# A helical minibinder against a DUF3795 domain-containing protein

The target is a DUF3795 domain-containing protein from Methanococcoides: MSEIEIGCCGACCKTCRELKNKNCRGCKLGYEDGERDIDRAKCKIKLCCFRDRKYETCADCPEWESCDIVQEWYSKGYQRGKCRESIEFIRKEGYGEFIKRADRWKNHYGKLD

The starting design is a 78-residue minibinder: SIKESIRIKKRMITTLTRMLAEAHRNRALHVQLQALMPSRQVQATIDFLDQLIEQLDDTIDYLEDQVEDLEKLDAANN

The two are predicted to dock like this:
């Protein structure tokens, strides 16, 4: 797993059921080949993180804890809250430690212990 | 009791999982209908089903996490 396979919000695209079922094309996948147009994206988190600021994920953003956009998004569900935990983990432990844990997941989120 | 709580939550998960499958089926049928005869009402139904599917997935995952924690607690009490 590489960092491109980690969604801006903290969702793990590599292990995501929606990506496997082809209901989603992934957060950052397909842009390097020109197959997708980033200006047509509807996700405000991806537009800020990937297009505008050019971070790997919101874990790289110094404003993450005070960001109204992503923090409000995290508050809207259990699975979205798990994505917050994933970014928090990356901020503390780094991408390498996150990847070791996420690579075995059965969905876009999972246990980090 | 811990065991009763586990049984109740597992029954809820079973019911919600069936509802999730039905919501997916209904969404697929409306997508086919929208492709044949586009309408705002059909699109609104698809959008509603997307929201319902998200909420069902979220609730099922929350309940599964609660069951996992309760099963660990129950095992610790044996």
């Amino acid at each position: 797993m590489s960092e491109i396979e980690i969604g801006c919000c903290g969702a793990c695209c590599k292990t995501c059921r929606e990506l496997k079922n082809k209901n989603c094309r992934g957060c950052k996948l397909g842009y390097e080949d020109g197959e997708r147009d980033i200006d047509r994206a509807k996700c405000k988190i991806k537009l800020c993180c990937f297009r505008d600021r050019k971070y790997e994920t919101c874990a790289d953003c110094p404003e993450w804890e005070s960001c109204d956009i992503v923090q409000e998004w995290y508050s809207k569900g259990y699975q979205r809250g798990k994505c917050r935990e994933s970014i928090e983990f990356i901020r503390k432990e780094g991408y390498g430690e996150f990847i070791k844990r996420a690579d075995r997941w059965k969905n876009h989120y999972g246990k980090l212990d | 009791s811990i065991k009763e709580s586990i049984r109740i939550k597992k029954r809820m998960i079973t019911t919600l999982t069936r509802m999730l499958a039905e919501a997916h089926r209904n969404r697929a049928l409306h997508v086919q209908l929208q492709a044949l005869m586009p309408s705002r009402q059909v699109q609104a139904t698809i959008d509603f089903l997307d929201q319902l599917i998200e909420q069902l997935d979220d609730t099922i995952d929350y309940l599964e996490d609660q069951v996992e924690d309760l099963e660990k607690l129950d095992a610790a009490n044996n």

The site on the target combines helical residues R17, E18, K76, Y78, Q79 and R80 with loop residues N23, G77, N107, Y109 and K111. The starting binder meets it with a largely acidic face of helix 2, running from E54 to E68. Every structure and binding outcome here is computed, and none is measured.

Each mutant is made from the running best, initially the starting design, and is compared with it. Swaps always refer to binder residues.

## The helix 2 face around target Y78

Computed for D61I+D65E: weaker binding to the target. Binder D61 forms a salt bridge with target R17, hydrogen bonds to Q79 and Y109, and rests against Y78 and Y109. Binder D65 lies against Y78, hydrogen bonds to it and pairs with K111. Isoleucine cannot make those polar side-chain bonds, and glutamate carries its charge farther out. The mutant has no reliable pose, and either swap could be responsible.

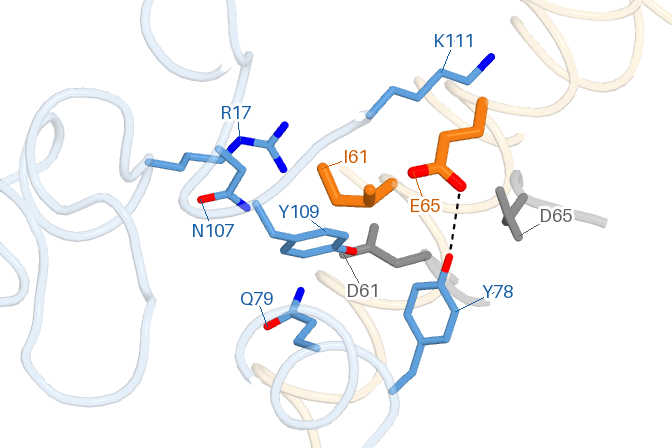
D61I+D65E near target R17, Y78, Q79, Y109 and K111, with old side chains gray, new ones orange and target residues blue. Dashes in these pictures mark polar contacts in a single prediction; a bond that most other predictions lack is treated as absent in the text.

With D58Y+E68K introduced, the predicted affinity for the target falls. Binder D58 sits against target G77 and Y78 and hydrogen bonds to the backbone of Y78 and Q79, a close fit that a tyrosine ring is unlikely to copy. E68K puts a positive charge where the binder had a salt bridge to target K111. Both are plausible costs, but the model cannot place the mutant with confidence.

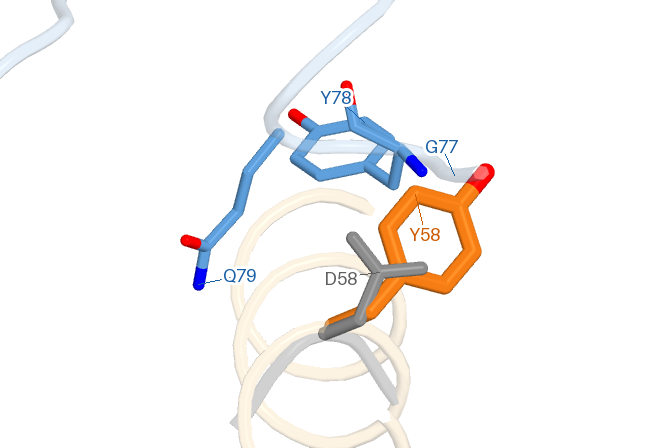
D58Y near target G77, Y78 and Q79, overlaid on the earlier design's pose.

Predicted affinity after D58K stands below that of the running best, and no dependable pose emerges. This swap isolates position 58. A short carboxylate is well suited to accepting hydrogen bonds from backbone NH groups, and lysine cannot accept them, so the likely cost is the hold on the target backbone at Y78 and Q79.

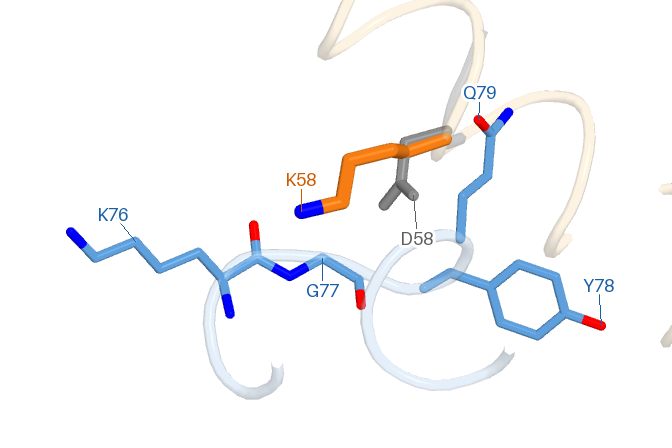
D58K near target K76, G77, Y78 and Q79, superimposed on the earlier design's pose.

The D58W+D65T+E68W mutant is predicted to bind the target less tightly than the running best. It removes the carboxylate that binds the target backbone and both that pair with target K111, while adding two bulky rings. Its placement is uncertain, and the loss cannot be assigned to one swap.

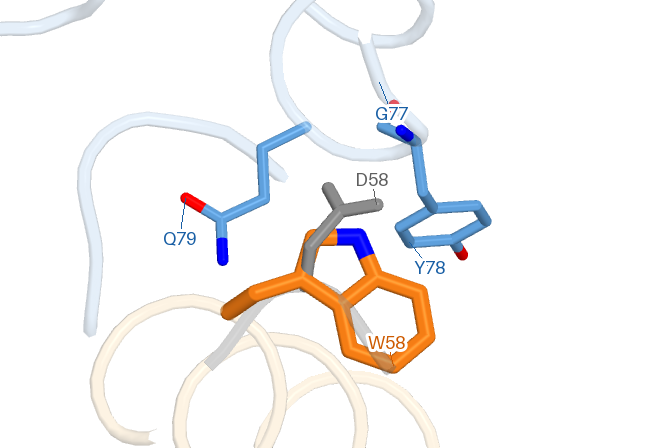
D58W beside target G77, Y78 and Q79.

D57E+E68Q leaves the design a weaker binder in the prediction. Binder D57 makes a backbone hydrogen bond to target Q79 but sits close to the like charge of E18. Glutamate keeps that unfavorable charge, while glutamine at 68 gives up the salt bridge to K111. With no settled pose, these remain possible explanations only.

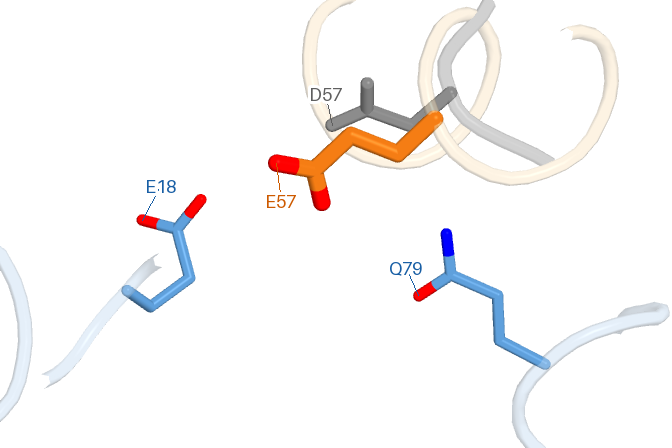
D57E beside target E18 and Q79.

What Y62F does, basically, is reduce predicted binding. Binder Y62 lies against target Y78, and phenylalanine keeps the ring and drops only the hydroxyl. No hydrogen bond to the target is seen for that hydroxyl, so the contacts do not explain why the model loses its confidence in the complex.

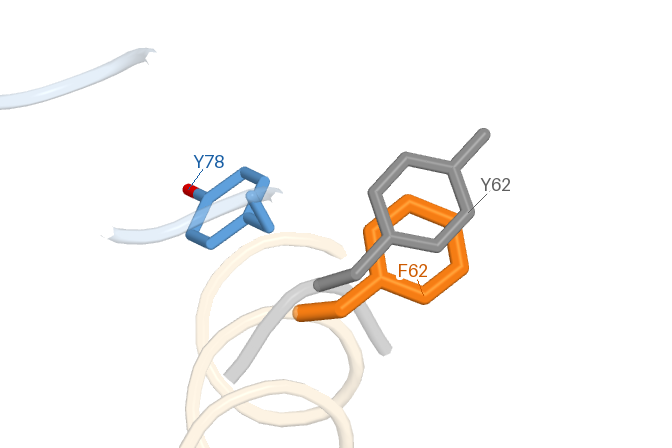
Y62F beside target Y78.

Computed for D65Q: weaker binding, with no trustworthy pose. Glutamine can still form hydrogen bonds, but it is longer than aspartate and neutral. The position may need a short acid to meet target Y78 at the right distance while pairing with K111.

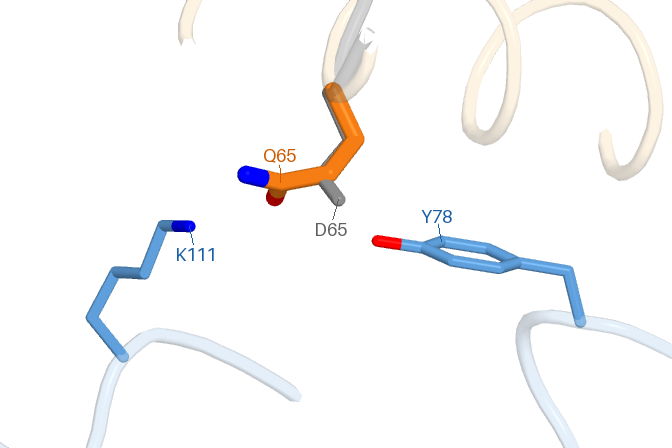
D65Q near target Y78 and K111, overlaid on the earlier design's pose.

With Y62R introduced, the modelled affinity drops. The ring that rests on target Y78 gives way to a flexible, positively charged chain, and the binder no longer docks convincingly. Since phenylalanine also falls short here, the preference seems to be for tyrosine specifically.

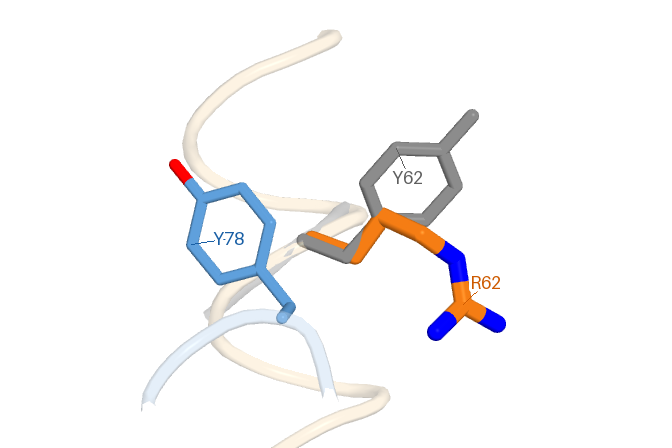
Y62R near target Y78, superimposed on the earlier design's pose.

Expected affinity after Y62K+E68N stands below that of the running best. Lysine removes the ring next to target Y78, and asparagine removes the charge that pairs with K111. The pose is unresolved. The result fits the other swaps at 62 and says little about 68 on its own.

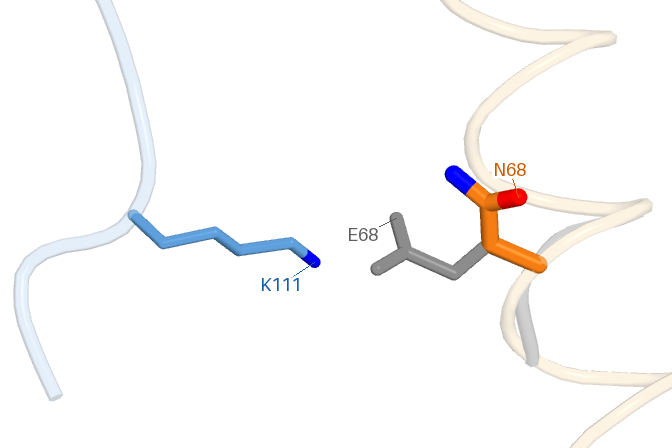
E68N near target K111, overlaid on the earlier design's pose.

The D61I+Y62K+D65F mutant is computed to bind less tightly than the running best. All three original binder residues touch target Y78, and the two aspartates also supply salt bridges and hydrogen bonds. No clear pose is found, suggesting that the added hydrophobic bulk does not make up for what is removed.

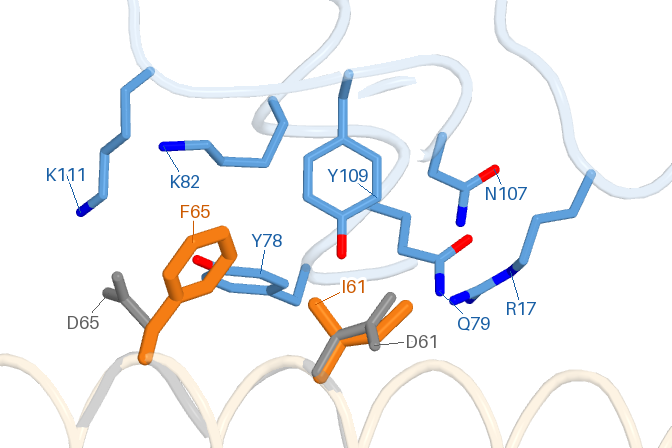
D61I and D65F near target R17, Y78, Q79, Y109 and K111, superimposed on the earlier design's pose.

## The flank at target E18 and R80

H24R makes the design a stronger binder in the prediction. On helix 1, binder H24 has no lasting contact with the target, whereas the longer, positively charged arginine forms a salt bridge with target E18. Binder D57 also gains a hydrogen bond to Q79. The benefit probably comes from giving E18 a partner while leaving the helix 2 side chains in place. H24R is carried forward.

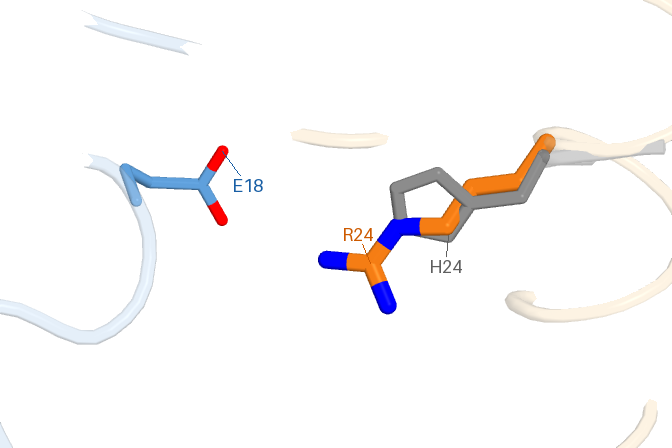
H24R beside target E18.

What E54F+D57L does is boost predicted binding by a large margin. Binder position 54 trades its salt bridge with target R80 for a phenylalanine lying against K76 and R80, whose long side chains offer nonpolar surface despite their charged tips. Leucine at 57 rests against E18, removes an acid from its neighborhood and keeps the backbone hydrogen bond to Q79, though the other hydrogen bond to Q79 is lost.

Elsewhere, binder R24 now touches target N23, binder E64 gains a salt bridge with R17, and binder D61 switches a hydrogen bond from Y109 to N107. Better nonpolar packing is a reasonable explanation, though neither swap is tested alone. Both join the running best.

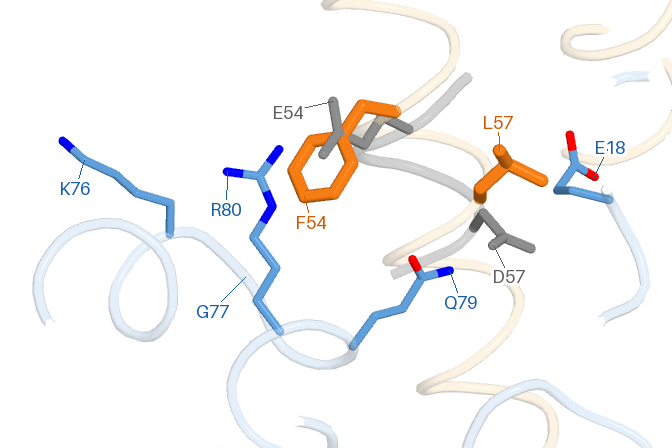
E54F+D57L among target E18, K76, G77, Q79 and R80.

Computed for F54I+D58R: much weaker binding, with no credible pose. Isoleucine offers target K76 and R80 less surface than the phenylalanine ring does. Arginine cannot accept the hydrogen bonds that D58 takes from the target backbone. The earlier D58K result makes position 58 a suspect, but F54I may contribute too.

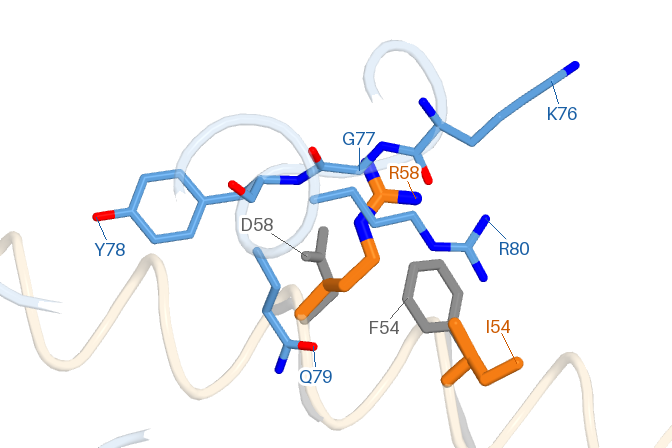
F54I+D58R near target K76, G77, Y78, Q79 and R80, overlaid on the earlier design's pose.

With F54E+L57D+D61S introduced, the predicted affinity holds about steady. The first two swaps restore the original acids, along with the salt bridge to target R80 and the extra hydrogen bond to Q79. Serine at 61 still touches Y78 and Q79, but loses the aspartate's bonds to R17, Q79 and N107 and its contact with Y109. Binder R24 slips away from target N23, and binder D58 stops resting on Q79.

Undoing a large gain ought to cost something, so the tie hints that serine at 61 compensates, although its contacts do not show how. The running best is unchanged.

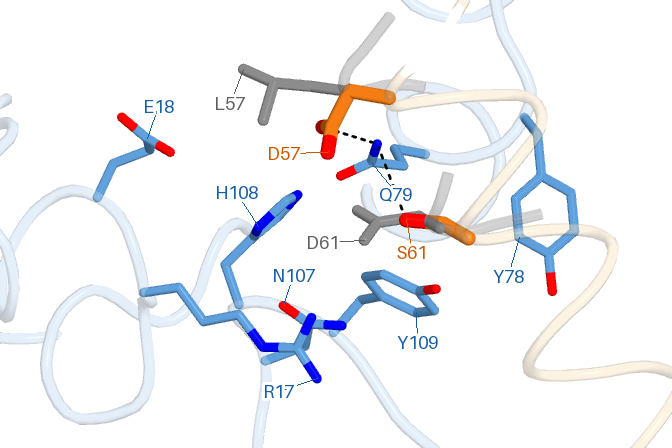
D61S and L57D near target R17, E18, Y78, Q79, N107 and Y109.

## Outlying positions and their combinations with the binding face

Predicted affinity after A35S stands about level with that of the running best. Neither alanine nor serine at this helix 1 position keeps contact with the target, so the added hydroxyl has no evident partner there. The swap is not kept.

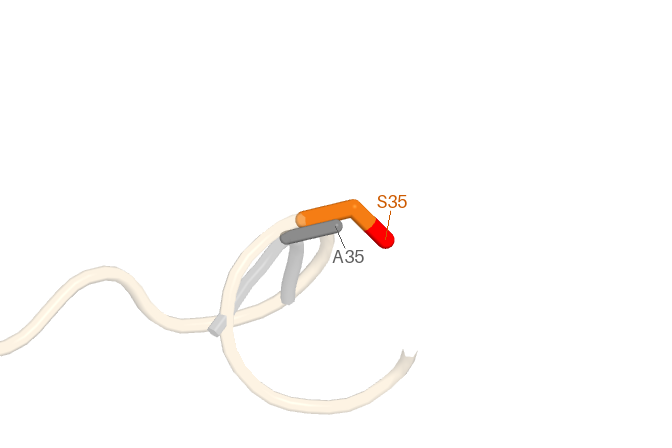
A35S, with no target residue near enough to draw.

The T17S+L49N mutant is modelled to bind about as tightly as the running best. Binder positions 17 on helix 1 and 49 on helix 2 make no stable target contact before or after, which probably explains their tolerance. Neither swap is carried forward.

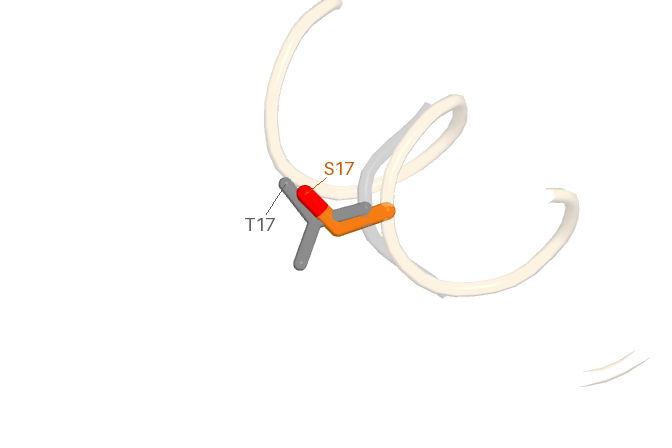
T17S, with no target residue close enough to show.

R24F+D65M leaves the design a far weaker binder by prediction. Phenylalanine cannot replace the salt bridge from binder R24 to target E18. In the running best, binder D65 rests on and hydrogen bonds to both Y78 and Y109, and methionine is a poor hydrogen-bond partner. Polar contacts on both helices are removed together, and the model finds no firm placement.

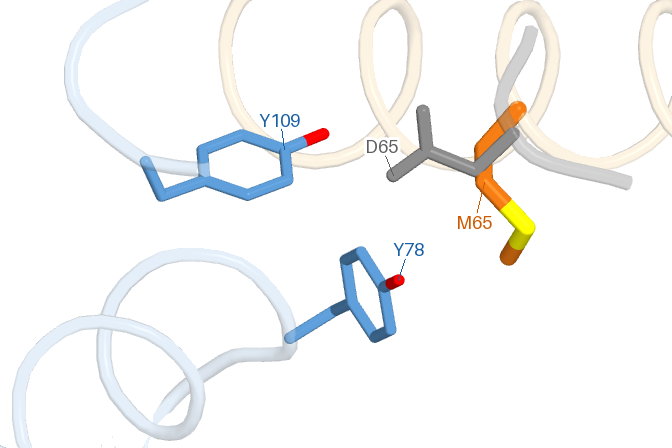
D65M beside target Y78 and Y109.

What E22N does, basically, is leave predicted binding as it was. This helix 1 position has no persistent target contact with either side chain. Binder D61 loses its packing against target Y78, at no apparent cost, and the running best stays the same.

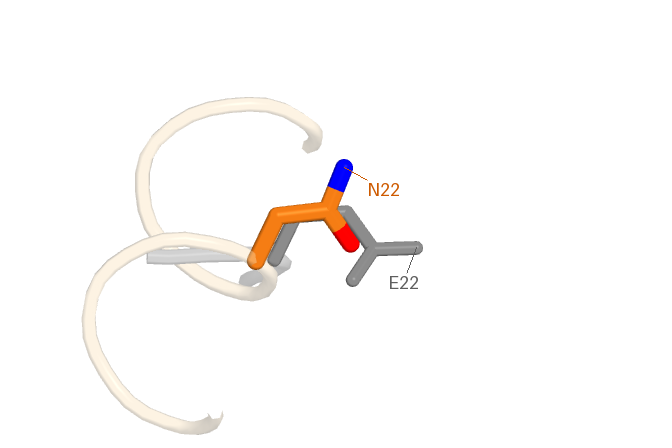
E22N, with no target residue within drawing range.

Computed for E22N+A35S+D61S: tighter binding to the target. Binder N22 and S35 remain out of contact. Serine at 61 keeps a hydrogen bond to target Q79 and lies against Q79 and Y109, giving up the aspartate's contacts with R17, Y78 and N107. Binder L57 loses its backbone hydrogen bond to Q79, and D58 no longer rests on that residue.

E22N and A35S each make little difference alone, so D61S is the likeliest contributor, though a joint effect is possible. The lost contacts do not explain a gain. Perhaps a small neutral side chain is easier to bury here while binder E64 pairs with target R17. All three swaps are kept.

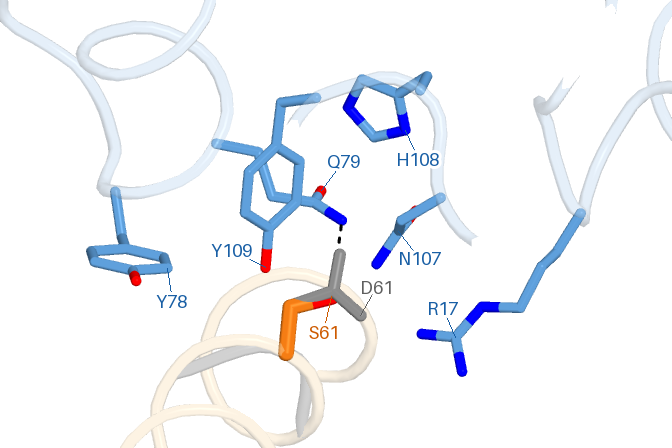
D61S among target R17, Y78, Q79, N107, H108 and Y109.

## The resulting design

The overall best carries E22N+H24R+A35S+E54F+D57L+D61S. It has a confidently modelled interface and is predicted to bind far better than the starting design.

Its sequence is: SIKESIRIKKRMITTLTRMLANARRNRALHVQLQSLMPSRQVQATIDFLDQLIFQLLDTISYLEDQVEDLEKLDAANN

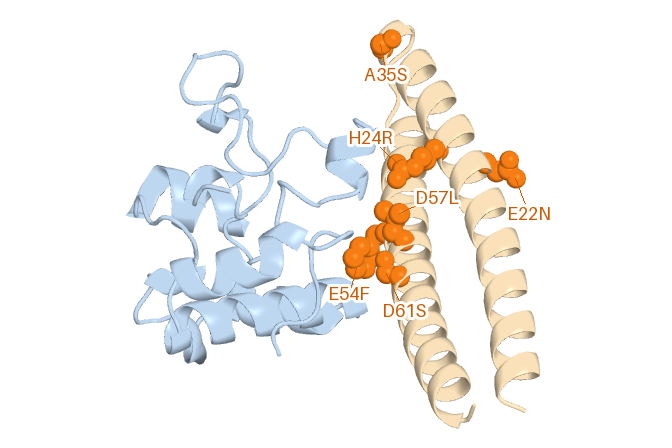
The whole final complex, with the target pale blue, the binder pale orange and side chains that differ from the start as orange spheres.

## What the target wants from a binder

The predictions favor a polar center built around target Y78. Binder D58 holds the backbone of Y78 and Q79, Y62 lies against Y78, and D65 hydrogen bonds to Y78 and Y109. Every mutant that changes one of these three is predicted to bind worse, including single swaps at each, so they call for two short acids and a tyrosine.

Around that center, the predictions favor arginine at 24 to pair with target E18, and phenylalanine at 54 with leucine at 57 to cover K76, R80 and E18, a benefit seen only as a pair. Position 61 appears to suit a small polar residue such as serine, with binder E64 supplying the acid for target R17. Binder positions 17, 22, 35 and 49 tolerate the swaps tried.

The changes to avoid are positive or bulky side chains at 58, replacement of Y62 even by phenylalanine, and longer or neutral side chains at 65. Isoleucine at 61 and replacements for E68 appear only in mutants with weaker predicted binding, but always alongside other swaps, so the case against them is less certain.